The target was an archaeal HTH arsR-type domain-containing protein.

Target sequence: MIRMLKEAYHPNAFLSDLRNIRLGLTARTKILNFLEEKSQADAKTIAKGTGLHYGVVIHHLKLLEAEKIVERKGKRPHVWLLTGLGQKRLKY

Starting minibinder sequence: MSIEERIERLIRLAEKADDVTSFFTLVERILIIQPKLSEEVIQRIIKIFKKKFPDENIGSLKQILGI

Predicted structure:
């Protein structure tokens, strides 16, 4: 097992409408992996599960929502989940 | 436009940001231009953030900045 190589970016962490930076790719990867495992969660739960501060989670969820990779449901607190597009990991 | 002028313009836009997400987007644009910011610039961004969003956890901004 190679400890120093366990960082892999989720394919959907790469946003098309902006320049991607490493910290953003890491944060979005954590969020996307969490949502794949849990199916859906509110932002507080995502923050706890990823180790990201709430404001960072909201920021990246909104970026992902703008590219239709995630969506929000319900009344406050919104529940976030992957769209059909967000569930694809290297498929067209 | 010089790197310093581009960063100054982005900081002035961040001062006018309507919400935390817009502010963070502008900070990320600054980091694209200059990945290692001076301590002076970092403290200026922190001061603006605290003034604009006093109820927000500063840890969020620190995670965006990578500090």
């Amino acid at each position: 097992m190679i400890r120093m190589l366990k960082e892999a970016y989720h394919p959907n962490a790469f946003l098309s409408d902006l320049r991607n930076i490493r910290l953003g790719l890491t944060a979005r990867t954590k969020i996307l992996n969490f949502l794949e495992e849990k199916s859906q969660a509110d932002a507080k739960t995502i923050a706890k599960g990823t180790g990201l501060h709430y404001g960072v989670v909201i920021h990246h969820l909104k970026l992902l929502e703008a590219e239709k990779i995630v969506e929000r449901k319900g009344k406050r607190p919104h529940v976030w989940l992957l769209t059909g597009l967000g569930q694809k990991r290297l498929k067209y | 436009m010089s790197i310093e002028e581009r960063i100054e313009r982005l900081i002035r836009l961040a001062e006018k940001a309507d919400d935390v997400t817009s502010f963070f987007t502008l900070v990320e644009r600054i980091l694209i231009i200059q990945p290692k910011l001076s301590e002076e610039v970092i403290q200026r961004i922190i001061k603006i953030f605290k003034k604009k969003f006093p109820d927000e956890n500063i840890g969020s901004l620190k995670q965006i900045l990578g500090i």

All structures and outcomes described here were computed, not measured, and reflect an assessment of the predicted binding interface.

## Step 1: F24H and I32V

F24H with I32V appeared to impair predicted binding severely. In the baseline, initially the starting design, both positions lay in binder helix 2, with F24 against target G55 and H59, and I32 against target R19 and I21. The variant could not be placed reliably on the target. Both substitutions reduced nonpolar surface, which may have weakened packing, but their effects could not be separated.

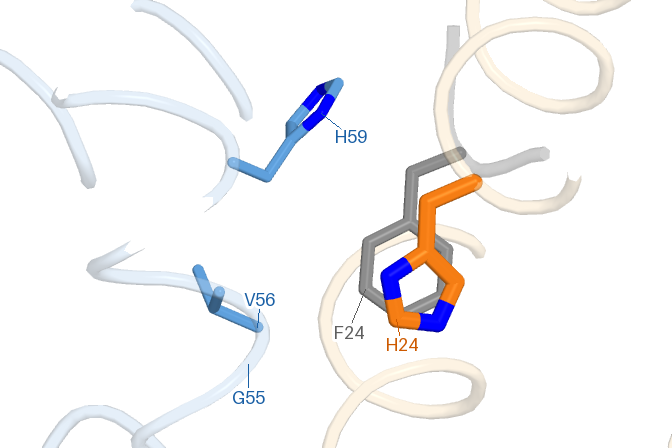
F24H near target G55, V56 and H59, with the old side chain in gray, the new one in orange and target residues in blue. In every panel, a dashed line is a polar contact in that particular model; the text goes by what most predictions agree on, which may be fewer bonds.

## Step 2: E28R and I64L

E28R with I64L counted as a large loss for predicted binding. Binder E28, in helix 2, had touched target I21 and hydrogen-bonded to target H59, while I64, in helix 4, had rested on target V56. No dependable complex emerged. Arginine reverses the charge and cannot accept a hydrogen bond as glutamate can, a plausible cause, although leucine's different branching may also have mattered.

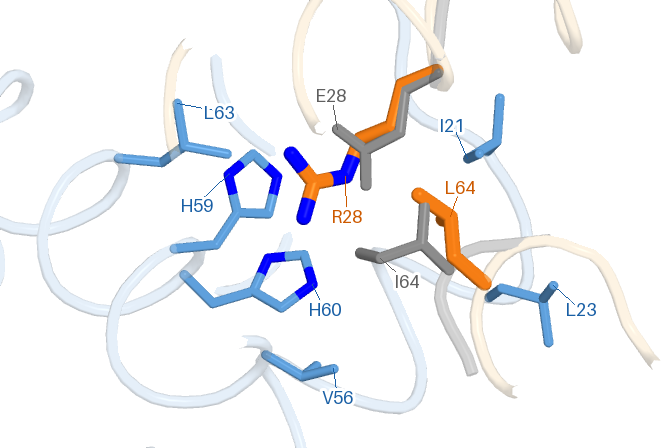
E28R and I64L overlaid on the baseline pose, near target I21, V56, H59 and H60.

## Step 3: I32Q and G59S

In silico, the affinity of the I32Q/G59S variant declined relative to the baseline. Binder Q32 kept isoleucine's contacts with target R19 and I21 and added a hydrogen bond to the R19 backbone. In binder helix 4, S59 settled against target H53, which glycine had only grazed. These added contacts did not explain the decline.

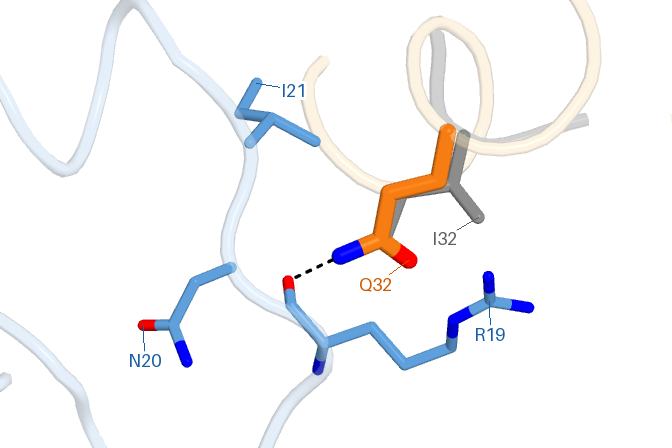
I32Q beside target R19, N20 and I21.

## Step 4: T21A and F24M

With T21A and F24M in place, predicted binding fell sharply. Binder T21, in helix 2, had lain against target H59 and K62, and F24 also met H59. The variant's position on the target was uncertain. Shortening one side chain and exchanging a rigid ring for a flexible chain may together have left that histidine poorly supported.

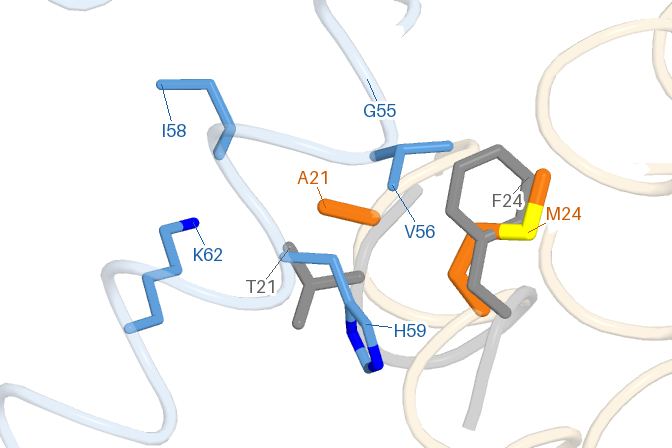
T21A and F24M near target G55, H59 and K62.

## Step 5: E28A and L65F

The computed affinity of the E28A/L65F variant came out far behind the baseline. Alanine removed the carboxylate that had bonded to target H59, while phenylalanine enlarged a helix 4 residue that had only brushed target L23. No trustworthy arrangement was obtained. The result fitted a role for binder E28, but the added bulk was an equally possible cause.

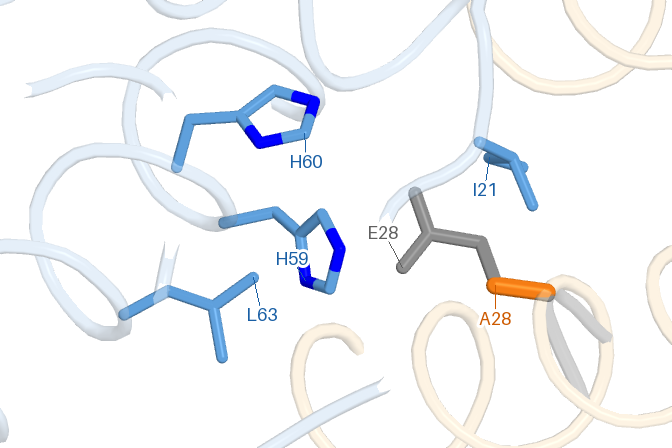
E28A overlaid on the baseline pose, near target I21, H59, H60 and L63.

## Step 6: T21Y and Q63L

The T21Y/Q63L variant showed much poorer predicted binding. Binder Q63, in helix 4, had hydrogen-bonded to the backbone of target G51 and H53 and nestled against L52, H53 and V56. The binding mode was no longer well defined. Leucine's side chain cannot form those bonds, and tyrosine at binder position 21 may have been too large beside target H59 and K62.

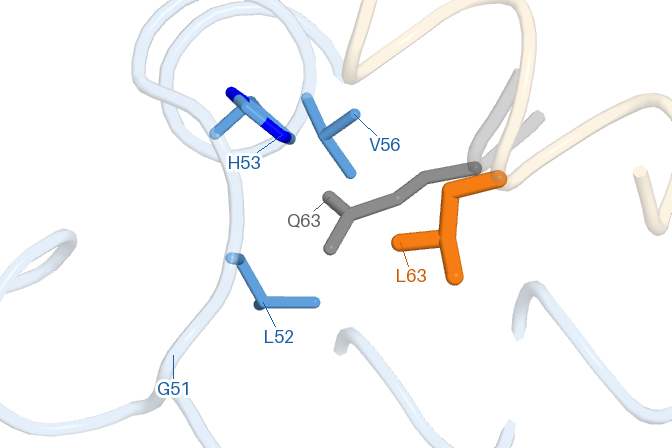
Q63L overlaid on the baseline pose, near target G51, L52, H53 and V56.

## Step 7: T21V and F24L

T21V with F24L appeared to weaken predicted binding greatly. Valine kept threonine's shape beside target H59 and K62 but lacked its hydroxyl, and leucine replaced the ring over target G55 and H59. The prediction gave no reliable complex. Glycine leaves the helix backbone exposed, and a flat ring may have covered that surface better than a branched chain could.

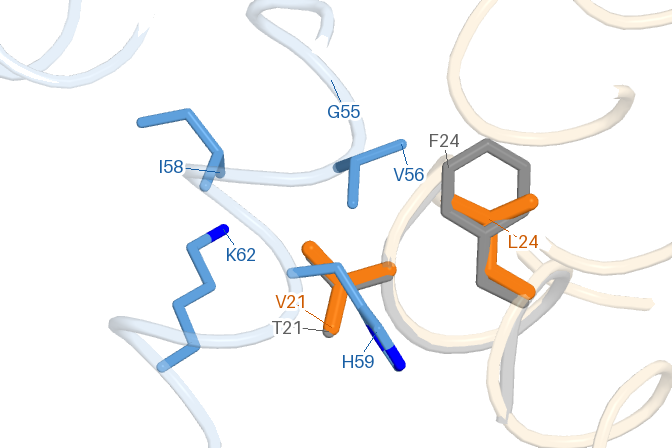
T21V and F24L overlaid on the baseline pose, near target G55, H59 and K62.

## Step 8: S60I and Q63V

S60I with Q63V amounted to a heavy loss for predicted binding. In binder helix 4, S60 had sat against target G55 and hydrogen-bonded to its backbone, while Q63 had bonded to the preceding target loop. The variant found no convincing placement. Both new side chains were nonpolar and β-branched, so they probably suited this exposed backbone poorly.

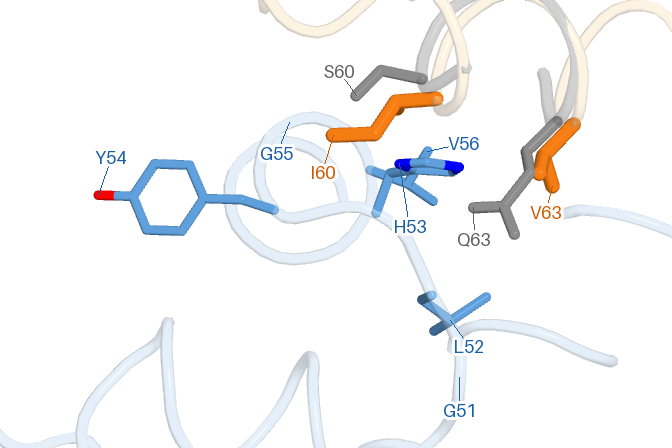
S60I and Q63V overlaid on the baseline pose, near target G51, H53, G55 and V56.

## Step 9: L65F and G66L

In silico, the affinity of the L65F/G66L variant dropped far below the baseline. Binder L65, at the end of helix 4, and G66, in the following loop, had made only glancing contact with target L23. The complex became uncertain, which such marginal contacts did not explain. Extra bulk or the loss of glycine's flexibility may have disturbed the binder itself.

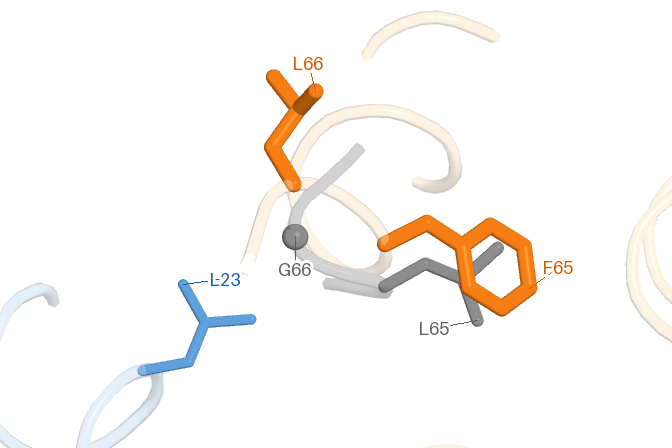
L65F and G66L near target L23.

## Step 10: F24T and Q63D

With F24T and Q63D in place, predicted binding fell steeply. Threonine offered less surface than the ring that had covered target G55 and H59. Aspartate is shorter than glutamine and cannot donate a side-chain hydrogen bond, so it probably could not reproduce the bonding to the target G51 and H53 backbone. No credible bound structure was available to test either explanation.

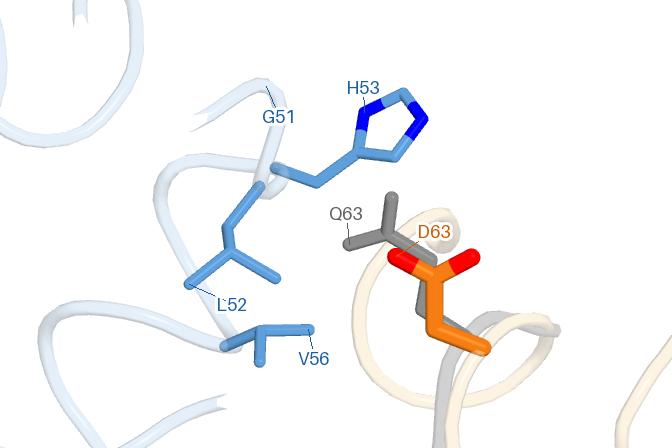
Q63D overlaid on the baseline pose, near target G51, L52, H53 and V56.

## Step 11: T25V and N57L

The computed affinity of the T25V/N57L variant came out well behind the baseline, by a large margin. In binder helix 2, V25 skimmed target H59 and L63 just as threonine had. Binder loop residue N57 had grazed target H53, whereas L57 grazed G55 instead. Binder Q63 also lost its hydrogen bond to the target G51 backbone, suggesting that peripheral changes had unsettled a more central contact.

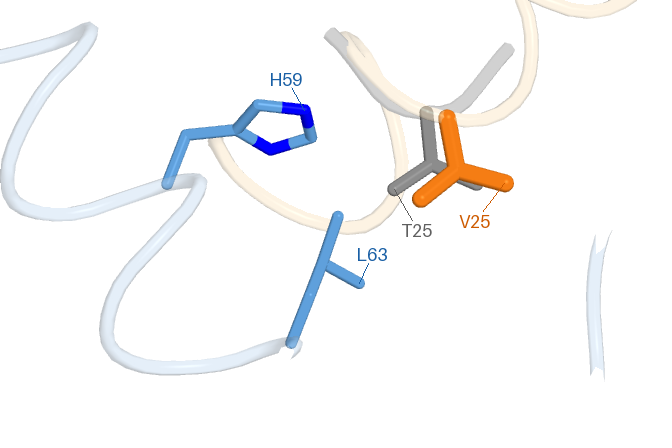
T25V near target H59 and L63.

## Step 12: F24L and L65M

The F24L/L65M variant showed far poorer predicted binding. Leucine again replaced the binder ring on target G55 and H59, and methionine replaced a leucine at the fringe of target L23. The bound orientation could not be established. The resemblance to step 7 cast suspicion on F24L, although it was never tested alone.

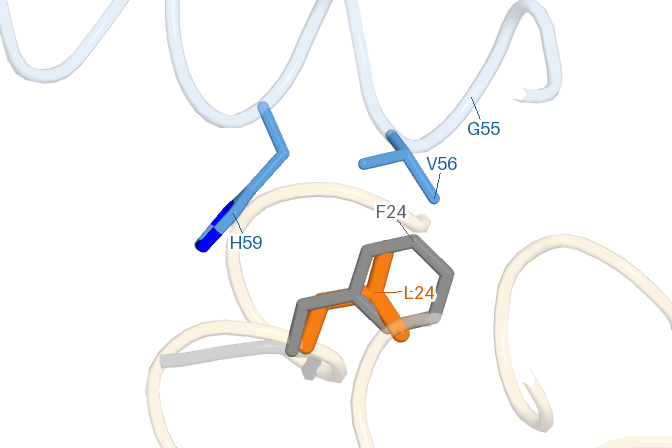
F24L near target G55, V56 and H59.

## Step 13: G59E and L65F

G59E with L65F appeared to reduce predicted binding drastically. Binder G59 had scarcely reached target H53, and L65 had scarcely reached target L23. No reliable model of the complex resulted. Glutamate may have crowded the site, but L65F had also accompanied the large losses in steps 5 and 9 and could have been responsible.

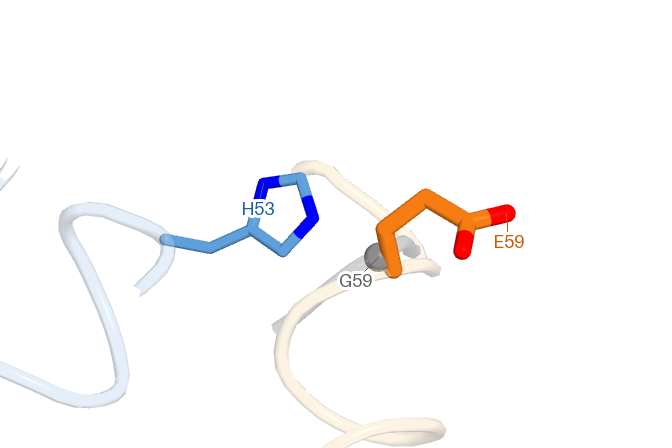
G59E near target H53.

## Step 14: T21Q and N57D

T21Q with N57D counted as a gain for predicted binding. Binder Q21 kept threonine's contacts with target H59 and K62 and added hydrogen bonds to H59, including its backbone. In the binder loop, D57 hydrogen-bonded to target H53, which asparagine had only brushed. Binder I64 also gained contact with target H59. Glutamine's reach and aspartate's strong acceptor character probably suited these histidines, although neither substitution could be credited alone. Both were carried into the new baseline.

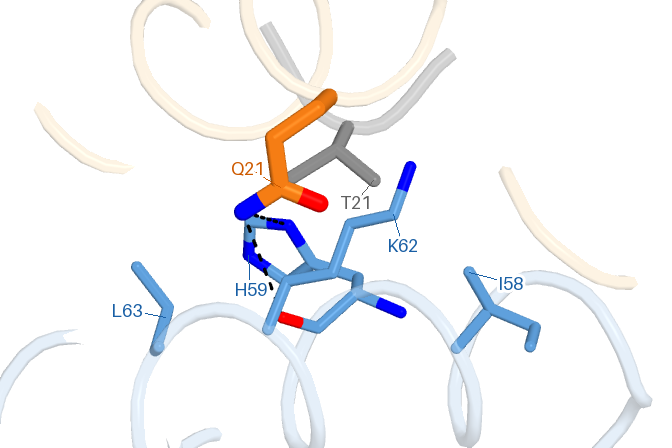
T21Q near target I58, H59, K62 and L63.

## Step 15: Q21H and I32A

In silico, the affinity of the Q21H/I32A variant improved over the new baseline. Binder H21 retained glutamine's hydrogen bonding to target H59, added a bond from its own backbone, and extended its packing from H59 and K62 to L63. Binder A32 kept contact with target R19 but lost I21. Elsewhere, binder F24 gained contact with target G55, and I64 withdrew from H59. The polar ring may have fitted more closely, or the smaller alanine may have let helix 2 settle. Both substitutions were carried forward.

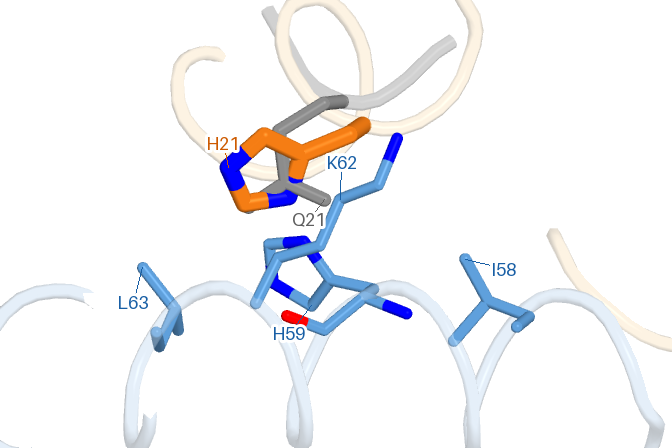
Q21H near target I58, H59, K62 and L63.

## Step 16: F24N and I64M

With F24N and I64M in place, predicted binding fell below that of the step 15 baseline. Binder N24 still touched target H59 but lost G55, while M64 kept target V56 and also reached H59. Binder H21 lost the hydrogen bonds involving its own backbone and that of target H59, and binder S60 lost its bond to the target G55 backbone. Removing the ring or lengthening residue 64 may have shifted the binder enough to break them. The baseline was retained.

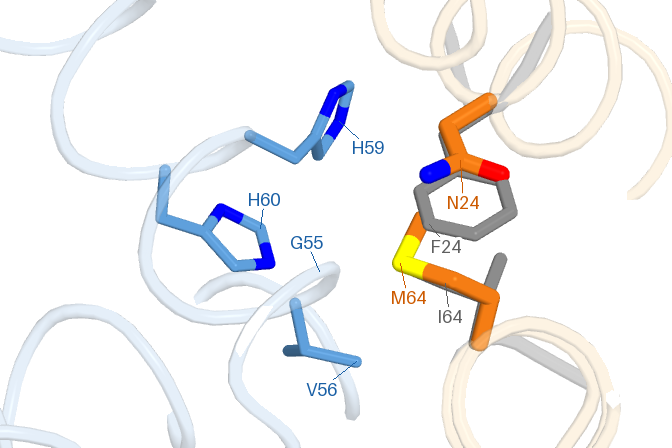
F24N and I64M near target G55, V56, H59 and H60.

## Final design

The best design was that of step 15, which differed from the start by T21H, I32A and N57D. Its predicted binding was far better than that of the starting design, and its interface was modelled with confidence.

Final sequence: MSIEERIERLIRLAEKADDVHSFFTLVERILAIQPKLSEEVIQRIIKIFKKKFPDEDIGSLKQILGI

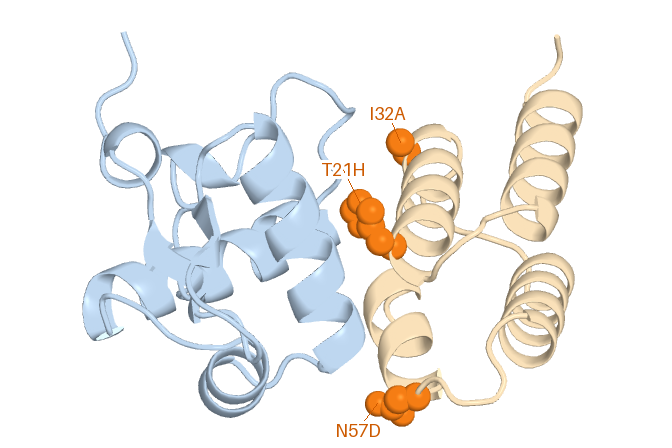
The final complex, with the target in pale blue, the binder in pale orange and side chains differing from the start as orange spheres.

## What the predictions favored

The predictions favored surrounding target H59 from binder helix 2. This meant a hydrogen-bonding side chain with some reach at position 21 (histidine in the best design, glutamine before it), phenylalanine at 24 spanning target G55 and H59, and glutamate at 28 bonding to H59. Binder L31 covered target I21, and alanine sufficed at 32 beside target R19.

Around target G51 to V56, they favored binder aspartate at 57 for target H53, a small hydroxyl-bearing residue at 60 for the G55 backbone, glutamine at 63 for the G51 and H53 backbone, and isoleucine at 64 against V56.

They disfavored variants that replaced binder F24, E28 or Q63, put nonpolar side chains at 21, 57 or 60, or enlarged residues 59, 65 or 66. Added contacts did not by themselves ensure a predicted gain. Because every step paired two substitutions, these preferences remained inferences about individual positions.